# A nanobody against the strand and helix face of PqqD

The surface covered by this nanobody lies on coenzyme PQQ synthesis protein D (PqqD) from Nocardiopsis, and comprises a short strand, the loop after it and a neighbouring helix. All the structures here were modelled, and every gain, loss or unchanged result is a computed estimate, not a measurement.

Target sequence, possibly a single domain of the protein: MTGFTPAPGVRYAGTDDGAMLLDLSAGKFFGLNPTAATMWRFLACGTSPEETALRLASDLGVSAEQLVEDVRSLTAALLDRGLLSEEVSAP

Starting nanobody: EVQLQASGGGLVQAGGSLRLSCAASGRSISDAYVAWFRQAPGKEREFVTAISWRDGSTSYTDSVKGRFTISRDNAKNTVYLEMNSLKPEDTAVYYCATNAPGLYIDSPDPKDYDYWGQGTQVTVSS

Structure prediction before any mutation:
Amino acid sequence: MTGFTPAPGVRYAGTDDGAMLLDLSAGKFFGLNPTAATMWRFLACGTSPEETALRLASDLGVSAEQLVEDVRSLTAALLDRGLLSEEVSAP
Amino acid sequence: EVQLQASGGGLVQAGGSLRLSCAASGRSISDAYVAWFRQAPGKEREFVTAISWRDGSTSYTDSVKGRFTISRDNAKNTVYLEMNSLKPEDTAVYYCATNAPGLYIDSPDPKDYDYWGQGTQVTVSS
Repeated sequence: MTGFTPAPGVRYAGTDDGAMLLDLSAGKFFGLNPTAATMWRFLACGTSPEETALRLASDLGVSAEQLVEDVRSLTAALLDRGLLSEEVSAP
Repeated sequence: EVQLQASGGGLVQAGGSLRLSCAASGRSISDAYVAWFRQAPGKEREFVTAISWRDGSTSYTDSVKGRFTISRDNAKNTVYLEMNSLKPEDTAVYYCATNAPGLYIDSPDPKDYDYWGQGTQVTVSS
């Protein structure tokens, strides 16, 4: 099962309106709205996009199918920008 | 996937007005940060304005403040750029851009945006 971890040098700070990611390597910051901040917390702990959608859908009382494309799109964007890294868990 | 389509460009005399549209499909823009950029011939793409998803907060580059207004219509899934008091130096191809849902960067750097619409030409004659 492929997992994710924050990329080296990425810091997370919660805010009243969501969260902020600071990319220390690039000297840039990114905003996350409240829903995306929750997605990040699951993804950054190694949760797959599909399972992240399931857990978030349960919290919101909606179907996971409504959320899965959003989670996949966010995951792809975070990987492309180097904010998440892909890791294989193999102890 | 989100798809953006910019439209509404054309030829207008200096002092005139135009309204550009950036229609989104494949995803709602209600939680998107949407920016307009423009690129004049022989120049780099430059930031013009942006609108935030949360409270409709807006930002503008100095050269367009007071003349351009960005707005959002969530029911039509569209962002608008109203351009008034147009000048020949506003002549450019105008692009709209955004990021993944719920992700934004408040940046004038076009490399910081994930999704781009095709441009629409605005030409302002003297």

Residues are numbered sequentially along each chain, not by an antibody scheme. At the start, the binder's CDR3 lay along the target strand from Lys28 to Gly31 and reached across to the helix bearing Asp70, Leu74 and Arg81. CDR1 met target Asp70, and CDR2 met target Asp17 and Asn33. Each step was made on the working design, the best so far, and compared with it.

## 1. Asp112 to Glu

Replacing Asp112 with Glu in CDR3 left predicted affinity about the same. The longer acid kept the salt bridges to target Lys28 and Arg81 and the backbone hydrogen bond to Arg81, though it no longer nestled against Lys28. Either carboxylate seemed to serve, and Asp stayed.

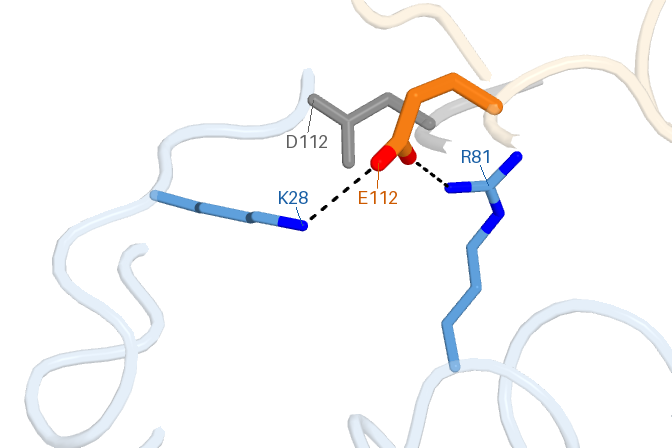
Asp112 to Glu beside target Lys28 and Arg81, with the old side chain gray, the new one orange and target residues blue. In every panel, a dashed line is a polar contact in that particular model; the discussion ignores those that don't recur across predictions.

## 2. Asn99 to Gln

Changing Asn99 to Gln in CDR3 gave a predicted gain. Both amides only grazed target Arg81, so their own contacts did not explain it. Binder Leu103 gained contact with target Ala77, perhaps through a shift in the loop. Gln99 entered the working design.

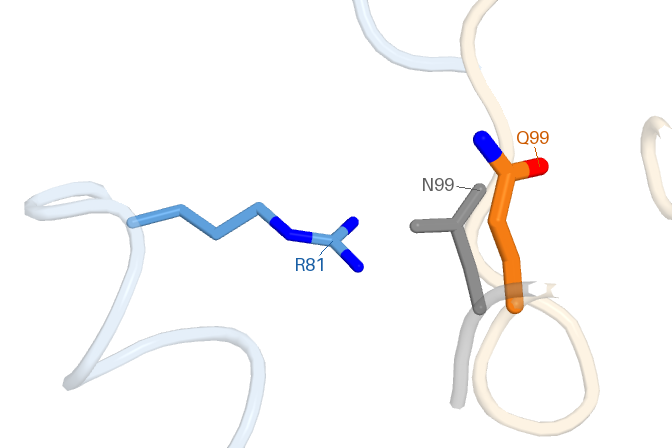
Asn99 to Gln near target Arg81.

## 3. Ile105 to Phe

Ile105 to Phe, in CDR3, was predicted to be damaging. Both side chains lay against target Lys28, Phe29 and Phe30. Binder Tyr115 gained a hydrogen bond to target Ser73, but Leu103 lost its contact with Ala77. The larger ring may have nudged the loop without finding new partners, and Ile stayed.

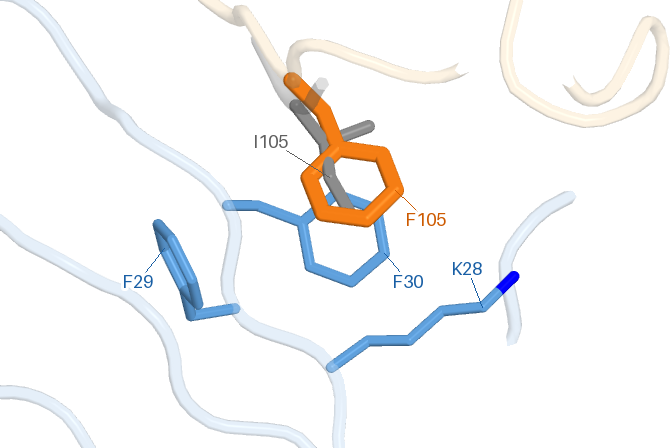
Ile105 to Phe against target Lys28, Phe29 and Phe30.

## 4. Gly102 to Tyr

With Gly102 replaced by Tyr in CDR3, predicted affinity fell sharply. Glycine had made a main-chain hydrogen bond with the backbone of target Asn33. Tyrosine gave this up, instead touching target Ala36 and Asp70 and hydrogen bonding to the latter. Binder Asp31, Tyr104 and Asp109 also lost contacts, suggesting that the ring unseated the binder. Gly was retained.

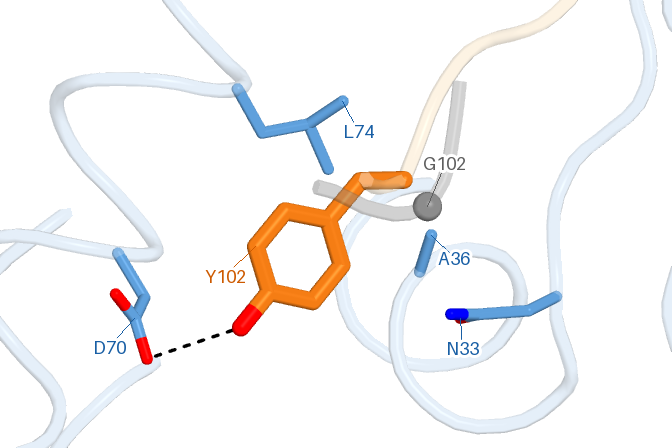
Gly102 to Tyr among target Asn33, Ala36, Asp70 and Leu74.

## 5. Asp112 to Asn

Exchanging Asp112 for Asn brought a predicted loss. The backbone hydrogen bond to target Arg81 survived, but the salt bridge to Lys28 went, as did binder Ile105's contact with that lysine. Since Asn has nearly the shape of Asp, and Glu had been tolerated, charge was probably what mattered. Asp stayed.

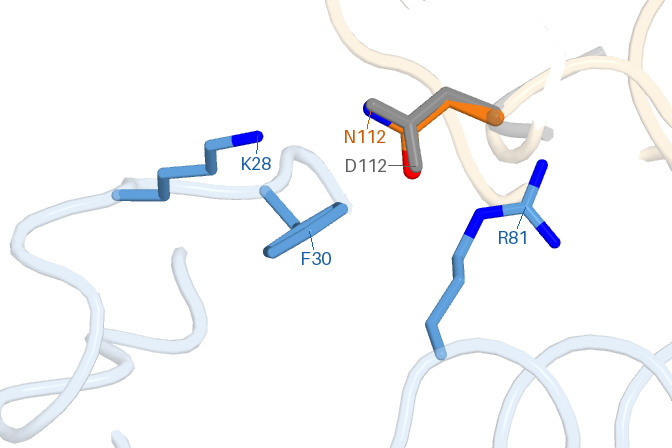
Asp112 to Asn with target Lys28, Phe30 and Arg81.

## 6. Tyr113 to Phe and Asp114 to Leu

Together, Tyr113 to Phe and Asp114 to Leu in CDR3 lowered predicted affinity. Position 113 lost its faint contact with target Arg81, while position 114 traded a salt bridge to Arg81 for a brush with Ser73. Binder Asp109 and Asp112 also lost their bridges to Lys28. The weakened charge pairing may explain the result, but neither replacement could be singled out, and both were dropped.

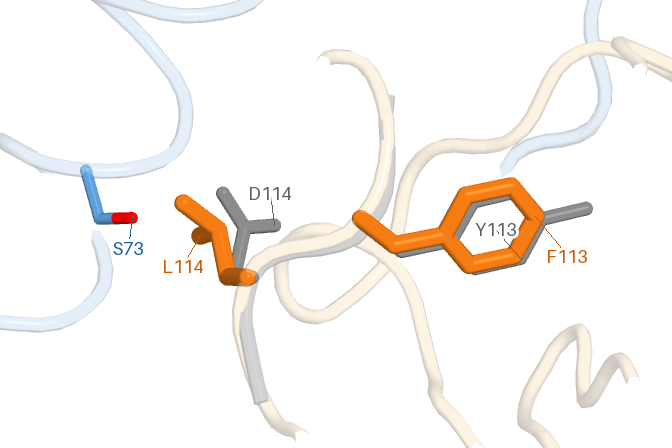
Tyr113 to Phe and Asp114 to Leu near target Ser73, with the old binder laid onto the new pose.

## 7. Ala100 to Gln

Predicted affinity rose when Ala100 in CDR3 became Gln. Alanine had scarcely reached target Ser73 and Ala77, whereas glutamine rested against both and against Leu74. Its length probably filled space along the helix, with a polar tip that could tolerate solvent. Gln100 was carried forward.

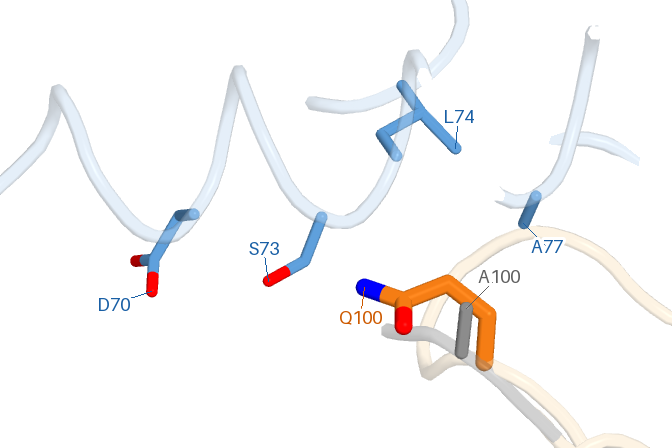
Ala100 to Gln beside target Asp70, Ser73, Leu74 and Ala77.

## 8. Trp53 to Leu and Asp114 to Tyr

The pairing of Trp53 to Leu in CDR2 with Asp114 to Tyr was predicted to be advantageous. By now position 53 had no persistent target contact with either side chain. Tyr114 gave up the salt bridge to target Arg81 and lay across Ala76, Ala77 and Asp80, where the small alanines leave room for a ring. Binder Asp112 exchanged its backbone hydrogen bond to Arg81 for a salt bridge, and Leu103 lost target Ala77 but reached Leu83. The contacts pointed toward Tyr114, although neither replacement was tested alone. Both joined the working design.

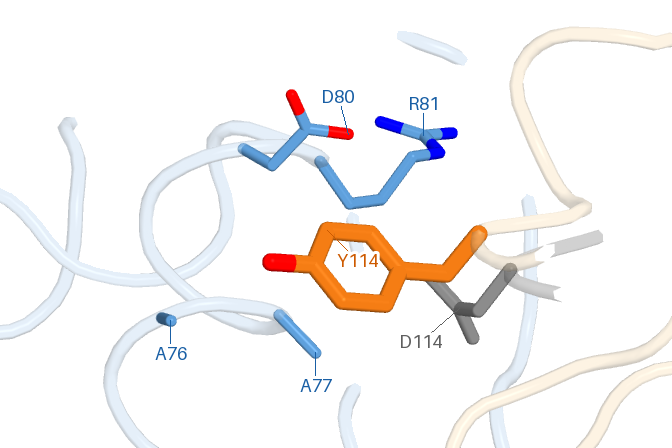
Asp114 to Tyr with target Ala76, Ala77, Asp80 and Arg81.

## 9. Arg27 to Ser and Tyr104 to Asn

Combining Arg27 to Ser in CDR1 with Tyr104 to Asn in CDR3 produced a predicted loss. Serine could not replace the arginine's salt bridge and side-chain contact with target Asp70. Asn104 kept the main-chain hydrogen bond to target Gly31 but no longer covered Leu32, and binder Leu103 lost Leu74. Either shortening could have been responsible, and neither was kept.

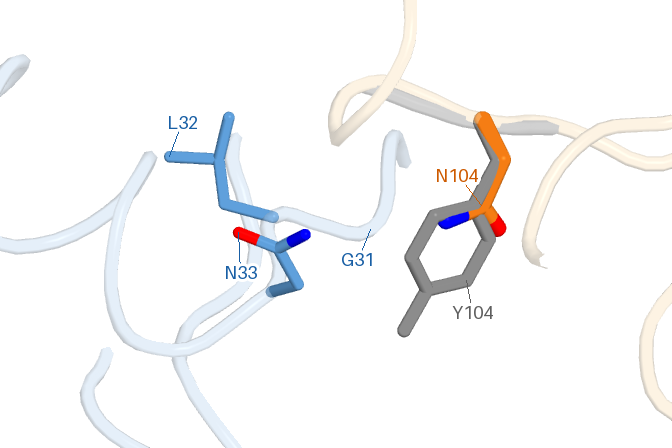
Tyr104 to Asn beside target Gly31, Leu32 and Asn33.

## 10. Gly102 to Leu

Gly102 to Leu caused a large predicted loss. Leucine reached target Ala36, Met39, Asp70 and Leu74, but the main-chain bond to Asn33 disappeared. Binder Leu103 and Tyr114 found new contacts on the helix, while Arg27, Gln100 and Leu103 each lost one. Extra hydrophobic contact apparently could not make up for the disturbed seating, so Gly stayed.

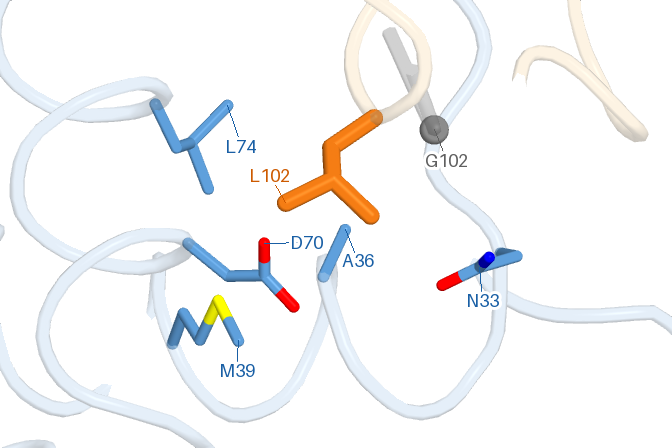
Gly102 to Leu among target Asn33, Ala36, Met39, Asp70 and Leu74.

## 11. Gly102 to Ala

When Gly102 became Ala, predicted affinity fell steeply. The bond to target Asn33 was again lost, leaving only glancing contacts nearby, and binder Leu103 exchanged target Leu74 for Ala77. That a single methyl group was so costly suggested the site needs either the close approach or the backbone angles that glycine allows. Gly was retained.

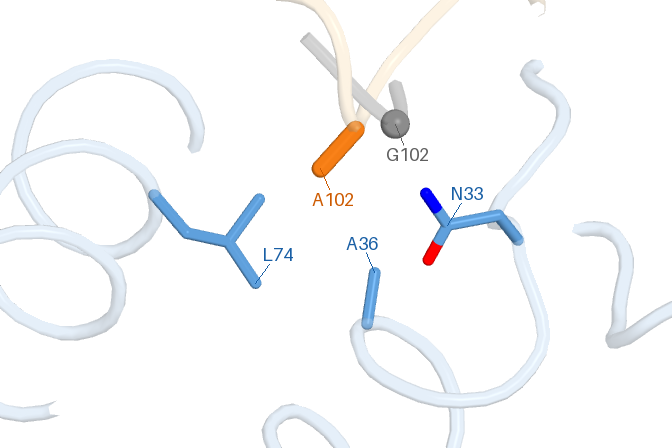
Gly102 to Ala near target Asn33, Ala36 and Leu74.

## 12. Asp112 to Trp

Asp112 to Trp was predicted to be severely damaging. The indole touched target Lys28, Phe30 and Arg81 but could not reproduce the salt bridges to the basic pair. Binder Asp109 lost its own bridge to Lys28, and Leu103 and Tyr114 lost contacts too. Bulk probably compounded the loss of charge seen with Asn, and Asp stayed.

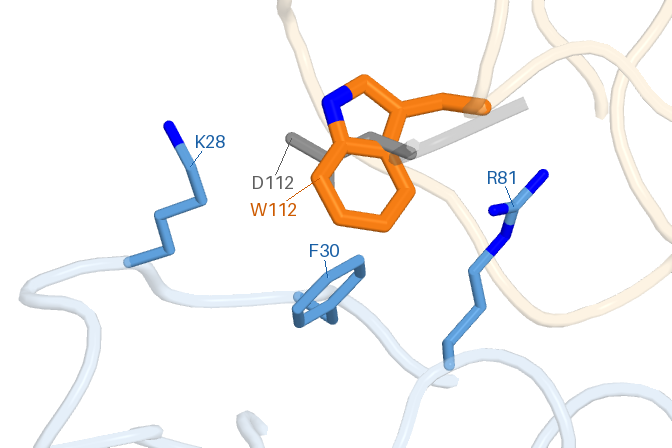
Asp112 to Trp against target Lys28, Phe30 and Arg81.

## 13. Gly102 to Phe and Ile105 to Gln

Replacing Gly102 with Phe and Ile105 with Gln led to a large fall in predicted affinity. Phe102 met target Ala36 and Asp70 at the cost of the Asn33 bond. Gln105 kept contact with target Phe30 and hydrogen bonded to Arg81, but let go of Lys28 and Phe29. The earlier results at 102 made Phe a likely cause, though Gln105's share was unknown. Both were discarded.

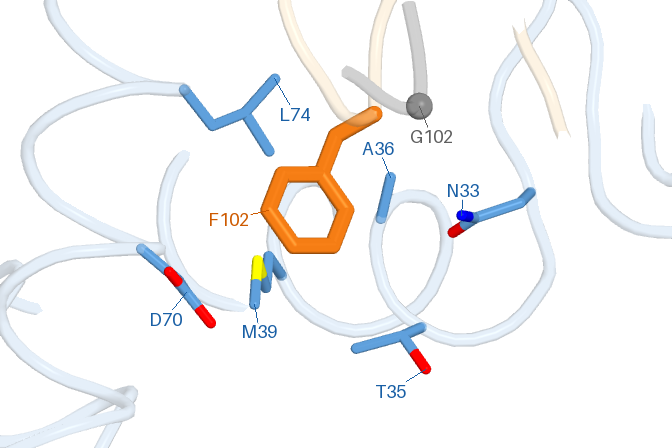
Gly102 to Phe among target Asn33, Thr35, Ala36, Met39, Asp70 and Leu74.

## 14. Tyr114 to Arg

Tyr114 to Arg was predicted to be tolerated, with no clear change in affinity. Arginine still covered target Ala76 and Ala77, and formed a salt bridge with Asp80 where the ring had simply rested against it. Reaching across this patch seemed to matter more than being aromatic. The working design kept Tyr.

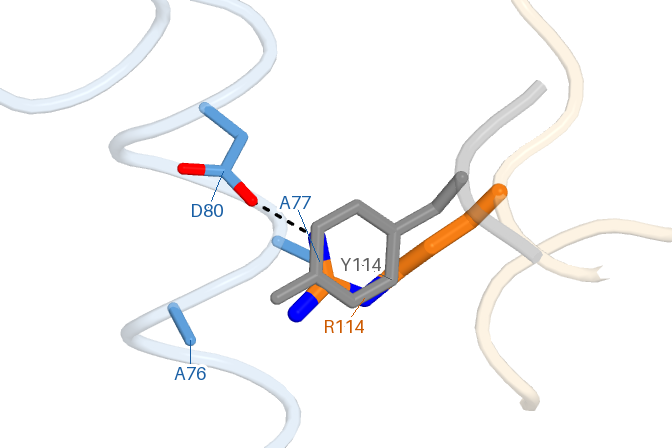
Tyr114 to Arg over target Ala76, Ala77 and Asp80.

## 15. Asp109 to Gln

A large predicted loss followed the replacement of Asp109 with Gln in CDR3. The salt bridge to target Lys28 vanished, and glutamine found no lasting partner. Binder Lys111 now sat close to Lys28, so the acid may also have been offsetting repulsion between the lysines. Asp stayed.

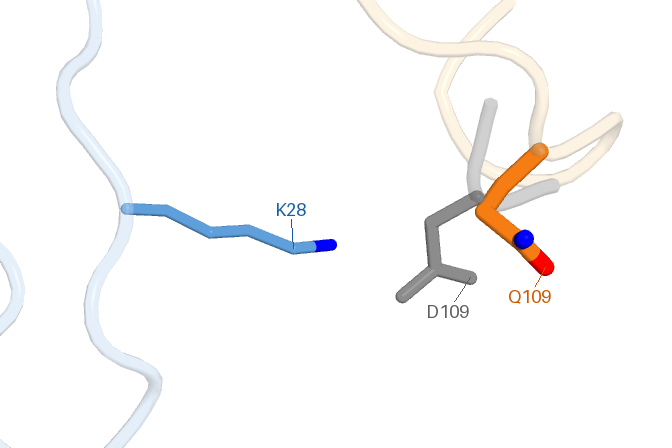
Asp109 to Gln near target Lys28.

## 16. Leu103 to His and Tyr104 to Leu

With Leu103 changed to His and Tyr104 to Leu in CDR3, predicted affinity dropped heavily. The variant could not be placed reliably on the target, so its contacts were unknown. Leu103 had sat among target Phe30, Leu32, Leu74, Leu78 and Leu83, while Tyr104 had covered Gly31 and Leu32. A polar imidazole would be expected to suit that greasy pocket poorly, but the replacements were not separated. Neither was kept.

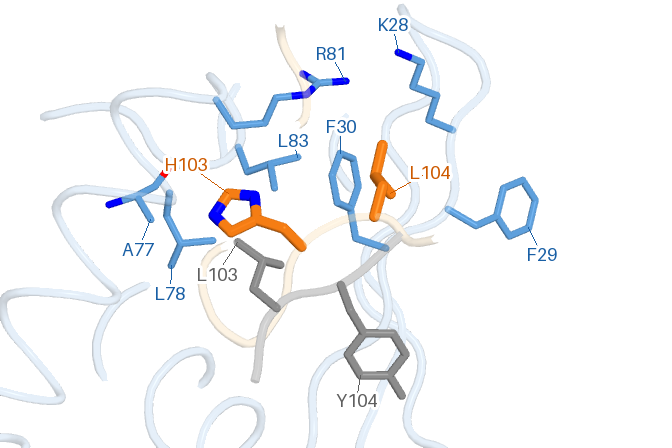
Leu103 to His and Tyr104 to Leu, with the variant laid onto the earlier design's pose, beside target Lys28, Phe29, Phe30, Ala77, Leu78, Arg81 and Leu83.

## The final design

The best design overall came from step 8 and carried Trp53 to Leu, Asn99 to Gln, Ala100 to Gln and Asp114 to Tyr. Its predicted affinity was far above that of the start, and its interface was modelled with confidence.

Final nanobody: EVQLQASGGGLVQAGGSLRLSCAASGRSISDAYVAWFRQAPGKEREFVTAISLRDGSTSYTDSVKGRFTISRDNAKNTVYLEMNSLKPEDTAVYYCATQQPGLYIDSPDPKDYYYWGQGTQVTVSS

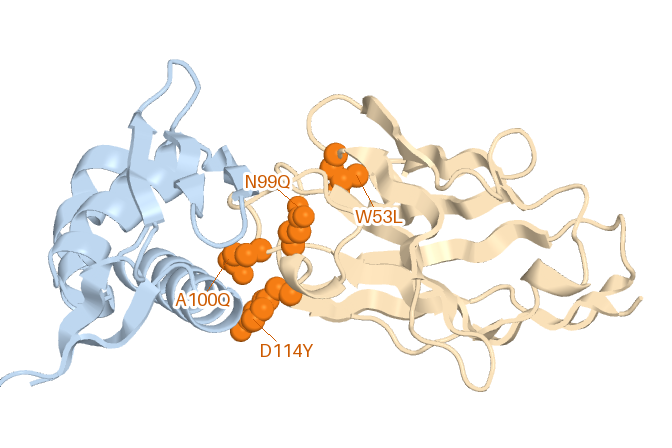
The final complex, with the target pale blue, the binder pale orange and side chains that differ from the start as orange spheres.

## What this target wants from a binder

The predictions favored a CDR3 held close to the target strand, with the main chains of Gly102 and Tyr104 bonded to target Asn33 and Gly31. Between them, Leu103 filled the hydrophobic pocket, and Ile105 suited the strand better than Phe did. They also favored acids facing target Lys28 and Arg81: Asp at 109 and Asp or Glu at 112.

Along the target helix, the preferred designs had long side chains, with Gln at 100 and Tyr or Arg at 114. Gln was also favored at 99, for unclear reasons. Arg27 paired with target Asp70, though its contribution, like those of Leu103 and Tyr104, was never isolated.

The clearest things to avoid were a side chain at 102, even a methyl group, and loss of the negative charge at 109 or 112. New contacts did not make up for either in predicted affinity.